# Fitting a minibinder to an XRE-family regulator

Let's begin with the surface the binder covers. It is mostly helical, with nonpolar side chains lying among arginines and glutamates. It belongs to a *Litorivivens* transcriptional regulator with an XRE-family helix-turn-helix domain, and our sequence may be just one domain of that protein.

Here is the target: MNQKVKATKSERAAVVAEAVLETAHLLGMKDKTLAEVLGLSPGMVSNLRHGKAELEEGKHPFEMAVALIRIYRSLAGIVGLQEKHLRGWFNAHNADLGAVPAELVRKPQGLFTTLTYLDSHRAII

And here is our starting binder, 67 residues long: SISKEELLLNIFDAIVNLIDEMDVEQAKELGRLFRKAAKMVKNGDDDEEKISKIQKEFEELVEEVQQ

Computed backbone of the complex, before any changes:
Amino acid sequence: MNQKVKATKSERAAVVAEAVLETAHLLGMKDKTLAEVLGLSPGMVSNLRHGKAELEEGKHPFEMAVALIRIYRSLAGIVGLQEKHLRGWFNAHNADLGAVPAELVRKPQGLFTTLTYLDSHRAII
Amino acid sequence: SISKEELLLNIFDAIVNLIDEMDVEQAKELGRLFRKAAKMVKNGDDDEEKISKIQKEFEELVEEVQQ
Repeated sequence: MNQKVKATKSERAAVVAEAVLETAHLLGMKDKTLAEVLGLSPGMVSNLRHGKAELEEGKHPFEMAVALIRIYRSLAGIVGLQEKHLRGWFNAHNADLGAVPAELVRKPQGLFTTLTYLDSHRAII
Repeated sequence: SISKEELLLNIFDAIVNLIDEMDVEQAKELGRLFRKAAKMVKNGDDDEEKISKIQKEFEELVEEVQQ
């Protein structure tokens, strides 16, 4: 059986869903807040966690998930990998952003502002 | 050798940067490696042999995708 065709959207989306759920855990984000970040109901986030629902590649919730994962990746490159440092930064007021990052990510504009900020600071070196 | 946290971070990077280029079996393998690494981080499991095995399998997967 030869399976050299690119992964289906379903398989890629399943991995992204698992990754964003772990991202939320690592950042100390509650499911209600994650649901708001993804543009989903809290019930849908519960369904994703239990394998009862799927993200769809190319749709808004998937794109928000990828962005949140990228935020985690960039943040870890700046503050390191300890949960206390990650959660400390994420939940503290940031003078450059003029807000708390955990609050900014709840809206798409704030999510991408946060990502852009972190990417610019990670790349300085 | 890398830490379990560094291993997990590298897998997160592949998820956002390489998964579009994976076939079905490659994506399933990435998911498997992700779950193993995430479990080690959650449990505080610093077993260097486990970390090295996951890292080797991950590096082989990335090399295969990029060929």

All structures and outcomes here are predictions from a structural model, plausible but untested by experiment. Each trial makes one mutation in the best design so far, which we call the reference.

## Trial 1: F12V

The binder's Phe12, in its first helix, lies against the target's Ala19, Glu22, Leu26, Ile69 and Tyr72. In predicted binding to the target, F12V leaves the binder on par with the reference. Valine reaches only Tyr72, and the contacts don't explain why losing the rest costs so little. We keep phenylalanine.

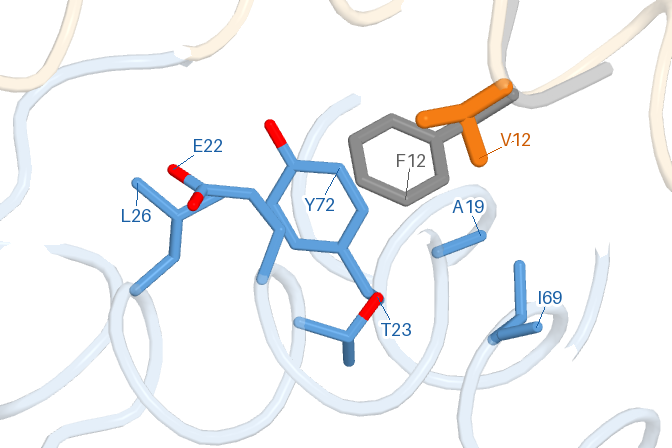
F12V near the target's Ala19, Leu26, Ile69 and Tyr72, with the old side chain gray, the new one orange and target residues blue. Dashes in these pictures mark polar contacts in a single prediction; the discussion ignores those that don't recur across predictions.

## Trial 2: A27K

In the binder's second helix, Ala27 only grazes the target's Ala7, Glu11 and Val15. Versus the reference, the A27K variant is expected to be an equally good binder. Lysine rests against Glu11 and Arg12, while the binder's Ile15 loses target Val16. Gain and loss may cancel, and alanine stays.

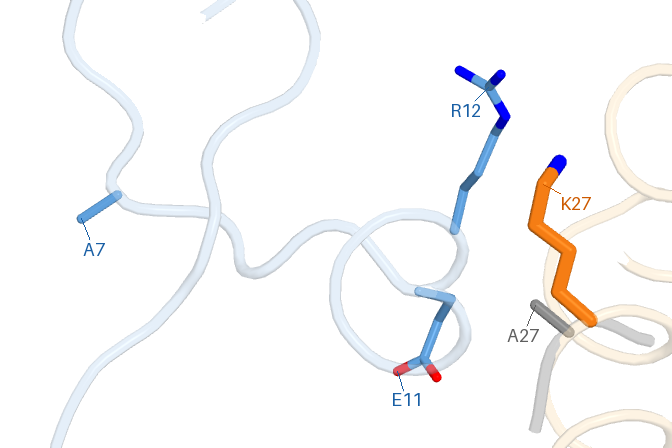
A27K with the target's Ala7, Glu11 and Arg12.

## Trial 3: L9I

Leu9, in the binder's first helix, touches the target's Tyr72, Arg73, Ala76 and Leu81. If we make L9I, the binder is predicted to bind less strongly. Isoleucine keeps those partners, though the binder's Lys28 loses target Glu11. Nothing local explains the drop.

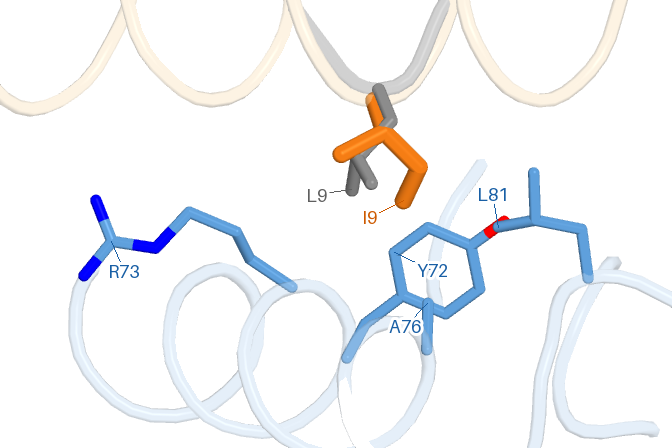
L9I with the target's Tyr72, Arg73, Ala76 and Leu81.

## Trial 4: E5F

Near the start of that helix, the binder's Glu5 leans on target Leu81. Our predicted verdict on E5F: a setback. Phenylalanine touches the same leucine and nothing more, so perhaps much of its greasy ring is left in water.

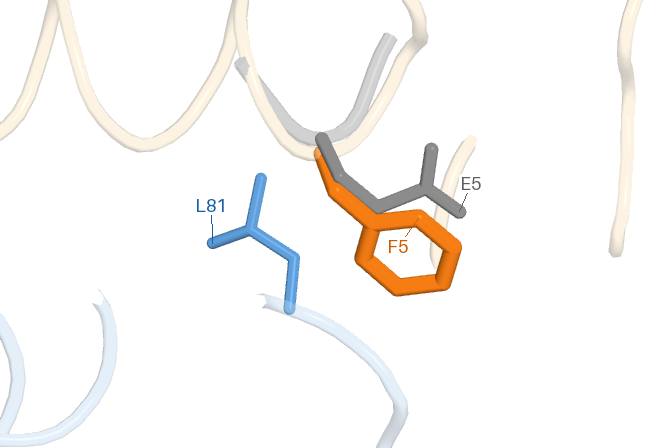
E5F beside the target's Leu81.

## Trial 5: M22S

Met22, in the loop after the binder's first helix, makes a backbone-to-backbone hydrogen bond with target Ala7. As a partner for the target, M22S is predicted to be inferior to the reference. The bond survives, so methionine's side chain may matter indirectly, perhaps by shaping the loop.

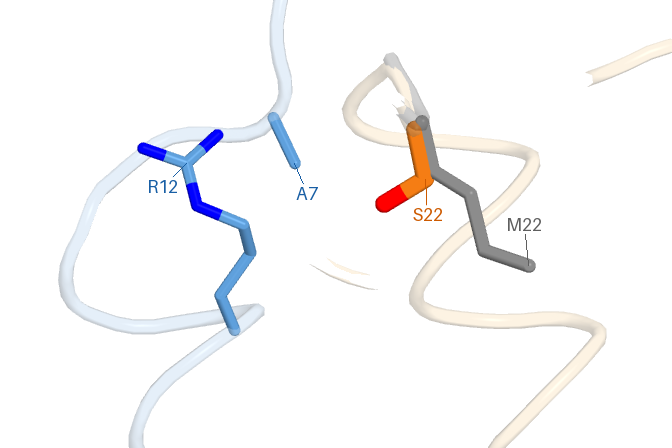
M22S with the target's Ala7 and Arg12.

## Trial 6: A38V

Ala38, in the binder's second helix, sits against target Glu22. Compared with the reference, A38V is modelled as the stronger binder. Valine has the same partner, and its extra methyl groups may fit more snugly along the glutamate's hydrocarbon stem. This becomes our reference.

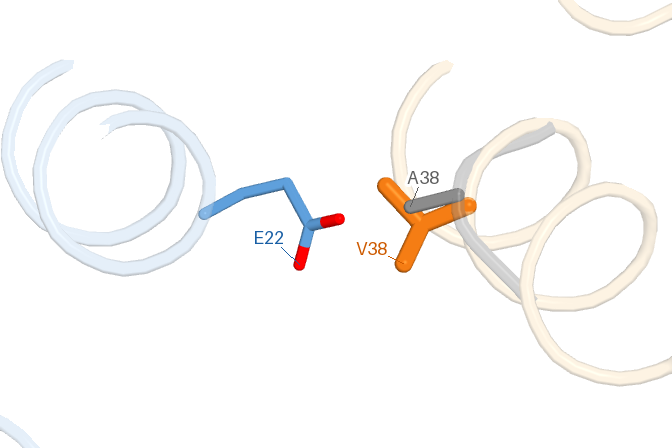
A38V beside the target's Glu22.

## Trial 7: K42Q

One turn along, the binder's Lys42 forms a salt bridge with that same target Glu22. With K42Q, we expect the binder to hold just as strongly. Glutamine offers a hydrogen bond instead, suggesting that a neutral polar partner is enough. We keep lysine.

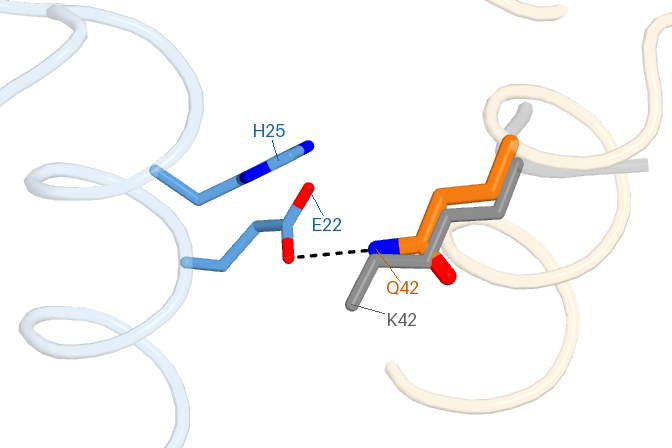
K42Q with the target's Glu22 and His25.

## Trial 8: E5D

Back to the binder's Glu5, resting on target Leu81. The prediction for E5D: a neutral change. Aspartate keeps the charge and still reaches the leucine, so the extra length of glutamate seems dispensable. The reference stands.

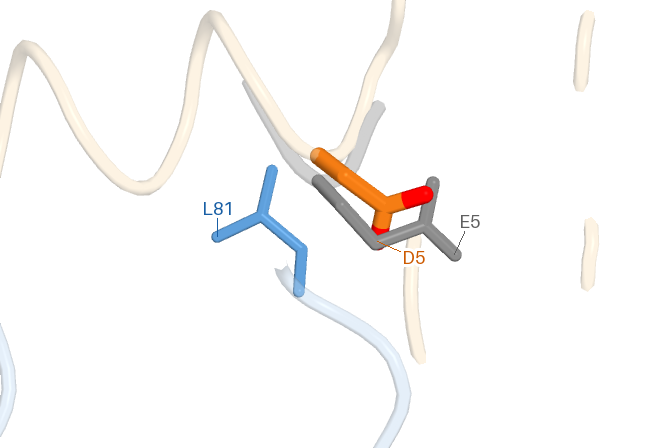
E5D beside the target's Leu81.

## Trial 9: V16Y

Val16, in the binder's first helix, contacts the target's Ile69 and Arg70, with a backbone hydrogen bond to the latter. In predicted binding, V16Y falls far below the reference. Tyrosine touches Val66, Arg70 and Arg73 and hydrogen-bonds to Arg70, but loses Ile69. Its rigid ring probably cannot settle onto that nonpolar floor.

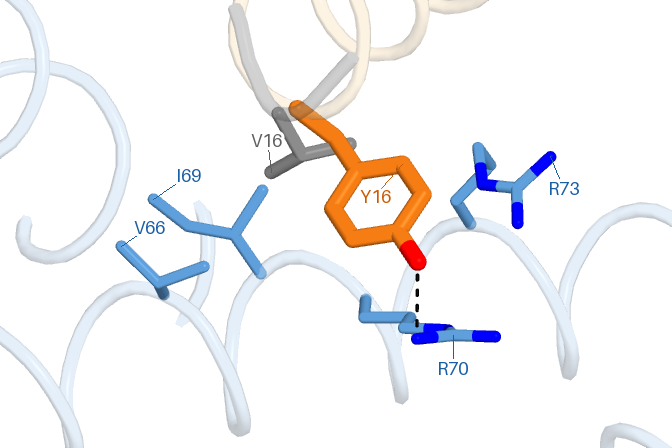
V16Y with the target's Val66, Ile69, Arg70 and Arg73.

## Trial 10: F12L

The binder's Phe12 still spans the target's Ala19, Glu22, Leu26, Ile69 and Tyr72. Against the reference, F12L is predicted to be the weaker binder. Leucine gives up Glu22 and Leu26. Elsewhere, binder Val16 gains target Val66, and binder Arg35 stops nestling against target Glu18. Size alone can't explain this, since the smaller valine was tolerated in the starting design.

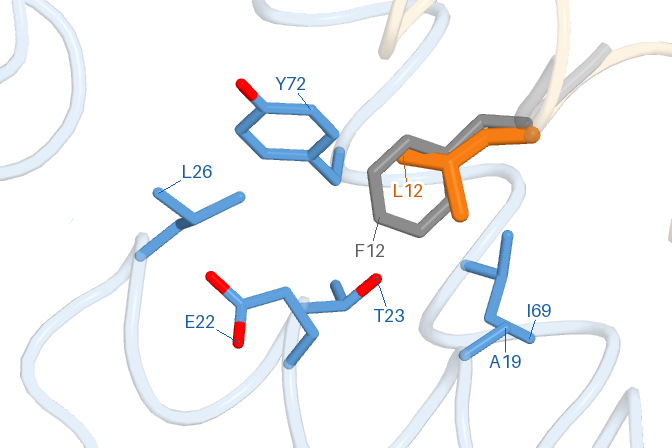
F12L with the target's Ala19, Glu22, Leu26, Ile69 and Tyr72.

## Trial 11: I19L

Late in the binder's first helix, Ile19 lies against the target's Arg12 and Val15. Make I19L, and the model expects binding to be just as strong. Leucine keeps both partners, although binder Val16 loses its backbone hydrogen bond to target Arg70. Either branching pattern seems to fit, and isoleucine stays.

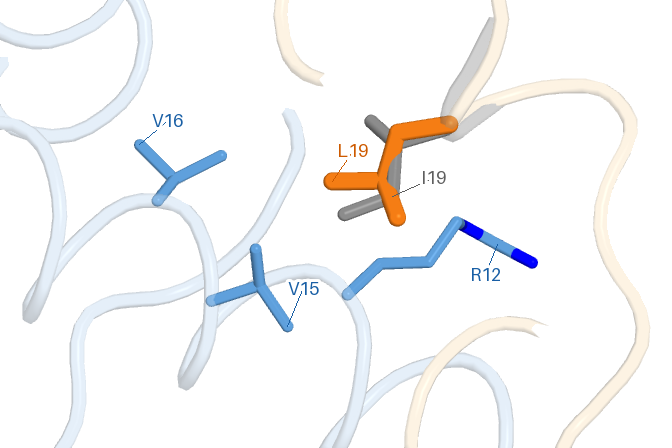
I19L with the target's Arg12, Val15 and Val16.

## Trial 12: L9I

We revisit L9I, now with Val38 in the binder and Leu9 still touching the target's Tyr72, Arg73, Ala76 and Leu81. The predicted result: a neutral change. Isoleucine again keeps those neighbors, and this time nothing is lost elsewhere. The earlier penalty may depend on context or reflect uncertainty in the prediction. Leucine stays.

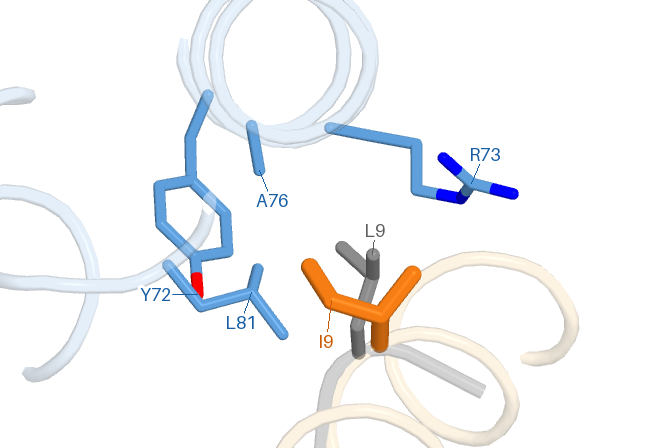
L9I among the target's Tyr72, Arg73, Ala76 and Leu81.

## Trial 13: E5R

Now we reverse the charge of the binder's Glu5, next to target Leu81. In terms of computed binding, E5R is level with the reference. Arginine also touches Leu81, suggesting that this position suits a polar residue of either charge. We keep glutamate.

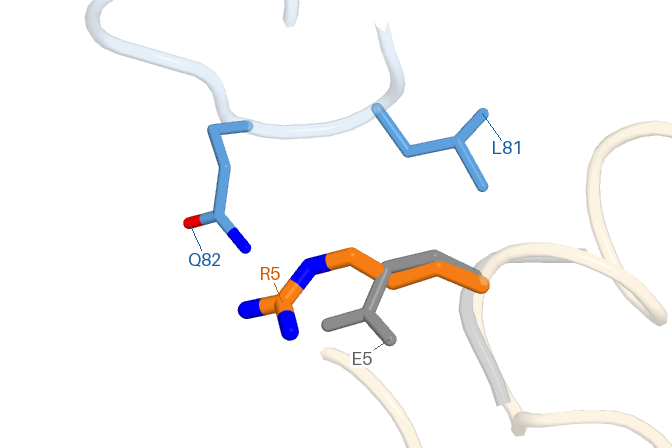
E5R with the target's Leu81 and Gln82.

## Trial 14: V16L

We return to the binder's Val16, against the target's Ile69 and Arg70. Versus the reference, V16L is predicted to bind more strongly. Leucine holds both neighbors and adds Arg73, plausibly because it reaches farther while staying nonpolar and flexible.

The binder's Ile19 and Asp20 also gain backbone hydrogen bonds to target Arg12, and binder Val24 meets target Thr8. Meanwhile, binder Leu9 loses target Ala76, and binder Asp13 lies less closely against target Arg73. Our reference now carries A38V/V16L.

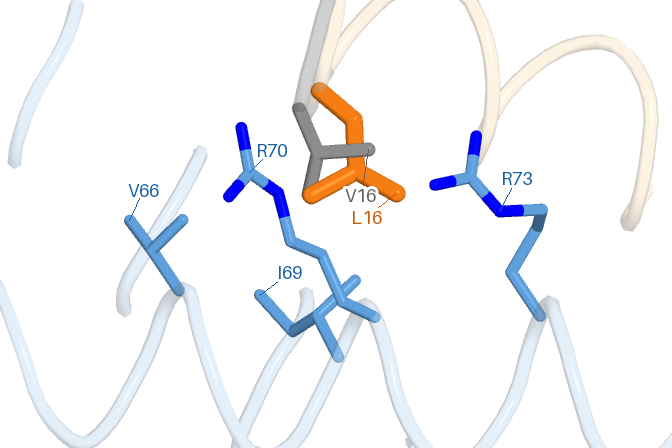
V16L with the target's Val66, Ile69, Arg70 and Arg73.

## Trial 15: L16K

The binder's new Leu16 touches the target's Ile69, Arg70 and Arg73. With L16K, we expect it to bind far less strongly. Lysine retains only Arg70 and sets one positive charge beside another, so repulsion and lost nonpolar contact are the likely causes. The binder's Leu9 and Ile15 also lose target Tyr72 and Val16, respectively.

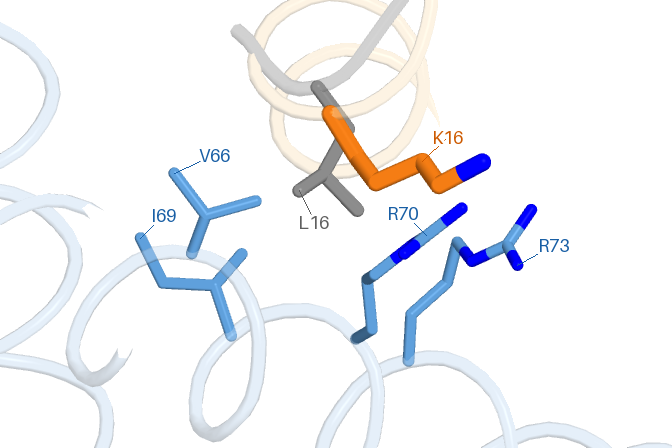
L16K with the target's Val66, Ile69, Arg70 and Arg73.

## Trial 16: M22Q

In this reference, the binder's loop residue Met22 makes a backbone hydrogen bond to target Arg12. Our predicted verdict on M22Q: a major setback. Glutamine scarcely brushes Arg12, and binder Ile19 loses its hold on that arginine, although binder Leu18 now meets it. A more polar side chain may unsettle the loop and shift how the binder sits.

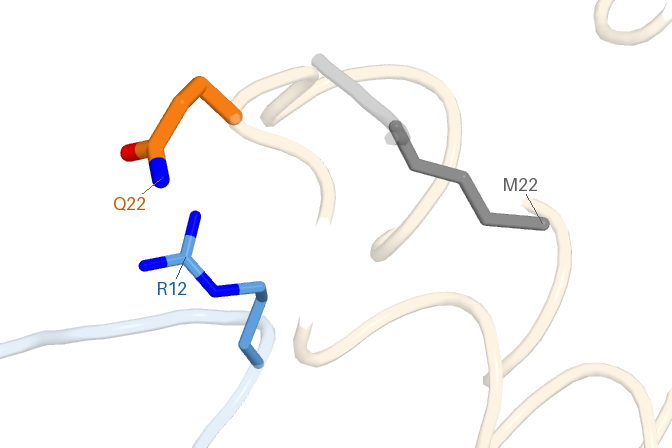
M22Q near the target's Arg12, with the old binder laid onto the new pose.

## Trial 17: M22Y

We stay with the binder's Met22 and its backbone bond to target Arg12. For binding the target, M22Y is expected to be inferior to the reference. Tyrosine preserves that bond, but binder Asp20 loses its backbone bond to Arg12. As with serine and glutamine, the loop may be less well supported without methionine's flexible, nonpolar chain.

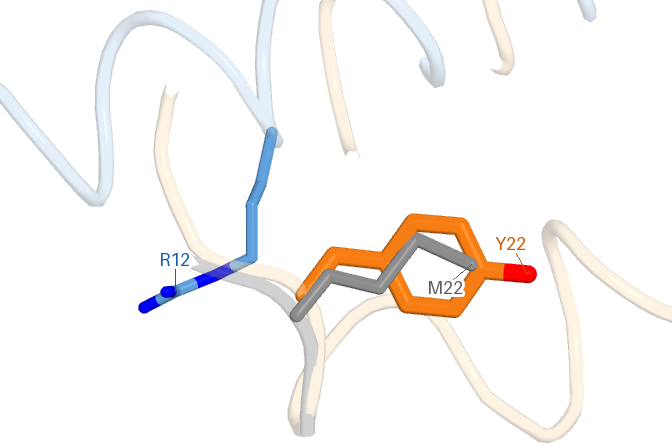
M22Y beside the target's Arg12.

## Trial 18: F12A

Here we trim the binder's Phe12, which covers the target's Ala19, Glu22, Leu26, Ile69 and Tyr72. Next to the reference, F12A is modelled as a far weaker binder. Alanine makes no lasting target contact, whereas valine and leucine both kept Tyr72, so it may leave this patch empty. The backbone bonds from binder residues 19, 20 and 22 to target Arg12 also vanish, and a new salt bridge from binder Asp20 to that arginine apparently can't compensate.

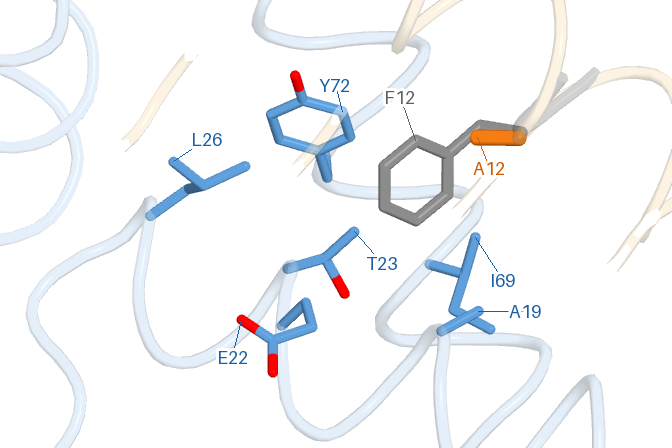
F12A with the target's Ala19, Glu22, Leu26, Ile69 and Tyr72.

## What this target wants

The best design is A38V/V16L, predicted to bind far better than the start, with a confidently modelled interface.

Here is its sequence: SISKEELLLNIFDAILNLIDEMDVEQAKELGRLFRKAVKMVKNGDDDEEKISKIQKEFEELVEEVQQ

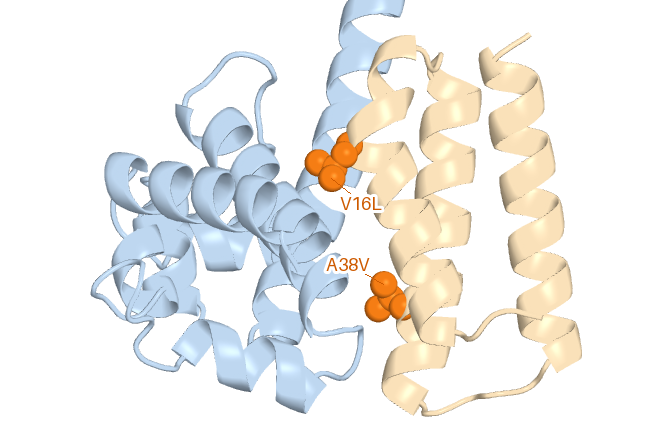
The final complex, with the target pale blue, the binder pale orange and the side chains that differ from the start as orange spheres.

The predictions favor a nonpolar stripe along the binder's first helix, at positions 9, 12, 15, 16 and 19. Position 16 wants leucine, reaching the target's Ile69 and the flanking Arg70 and Arg73. Phenylalanine gives position 12 its broadest contact, though valine matches it in the starting design. Leucine is the safer choice at 9, and either isoleucine or leucine serves at 19.

In the binder's loop, they favor methionine at 22, where hydrogen bonds to target Arg12 cluster. In the second helix, they favor valine at 38 and accept lysine or glutamine at 42, all facing target Glu22. Salt bridges from binder Asp13 to target Arg73 and binder Arg35 to target Glu18 border the interface, though no trial mutates them. Binder position 5 takes either charge, and 27 accepts alanine or lysine.

Above all, the predictions argue against lysine or tyrosine at binder position 16, alanine at 12 and glutamine at 22. They also disfavor leucine at 12, serine or tyrosine at 22, and phenylalanine at 5.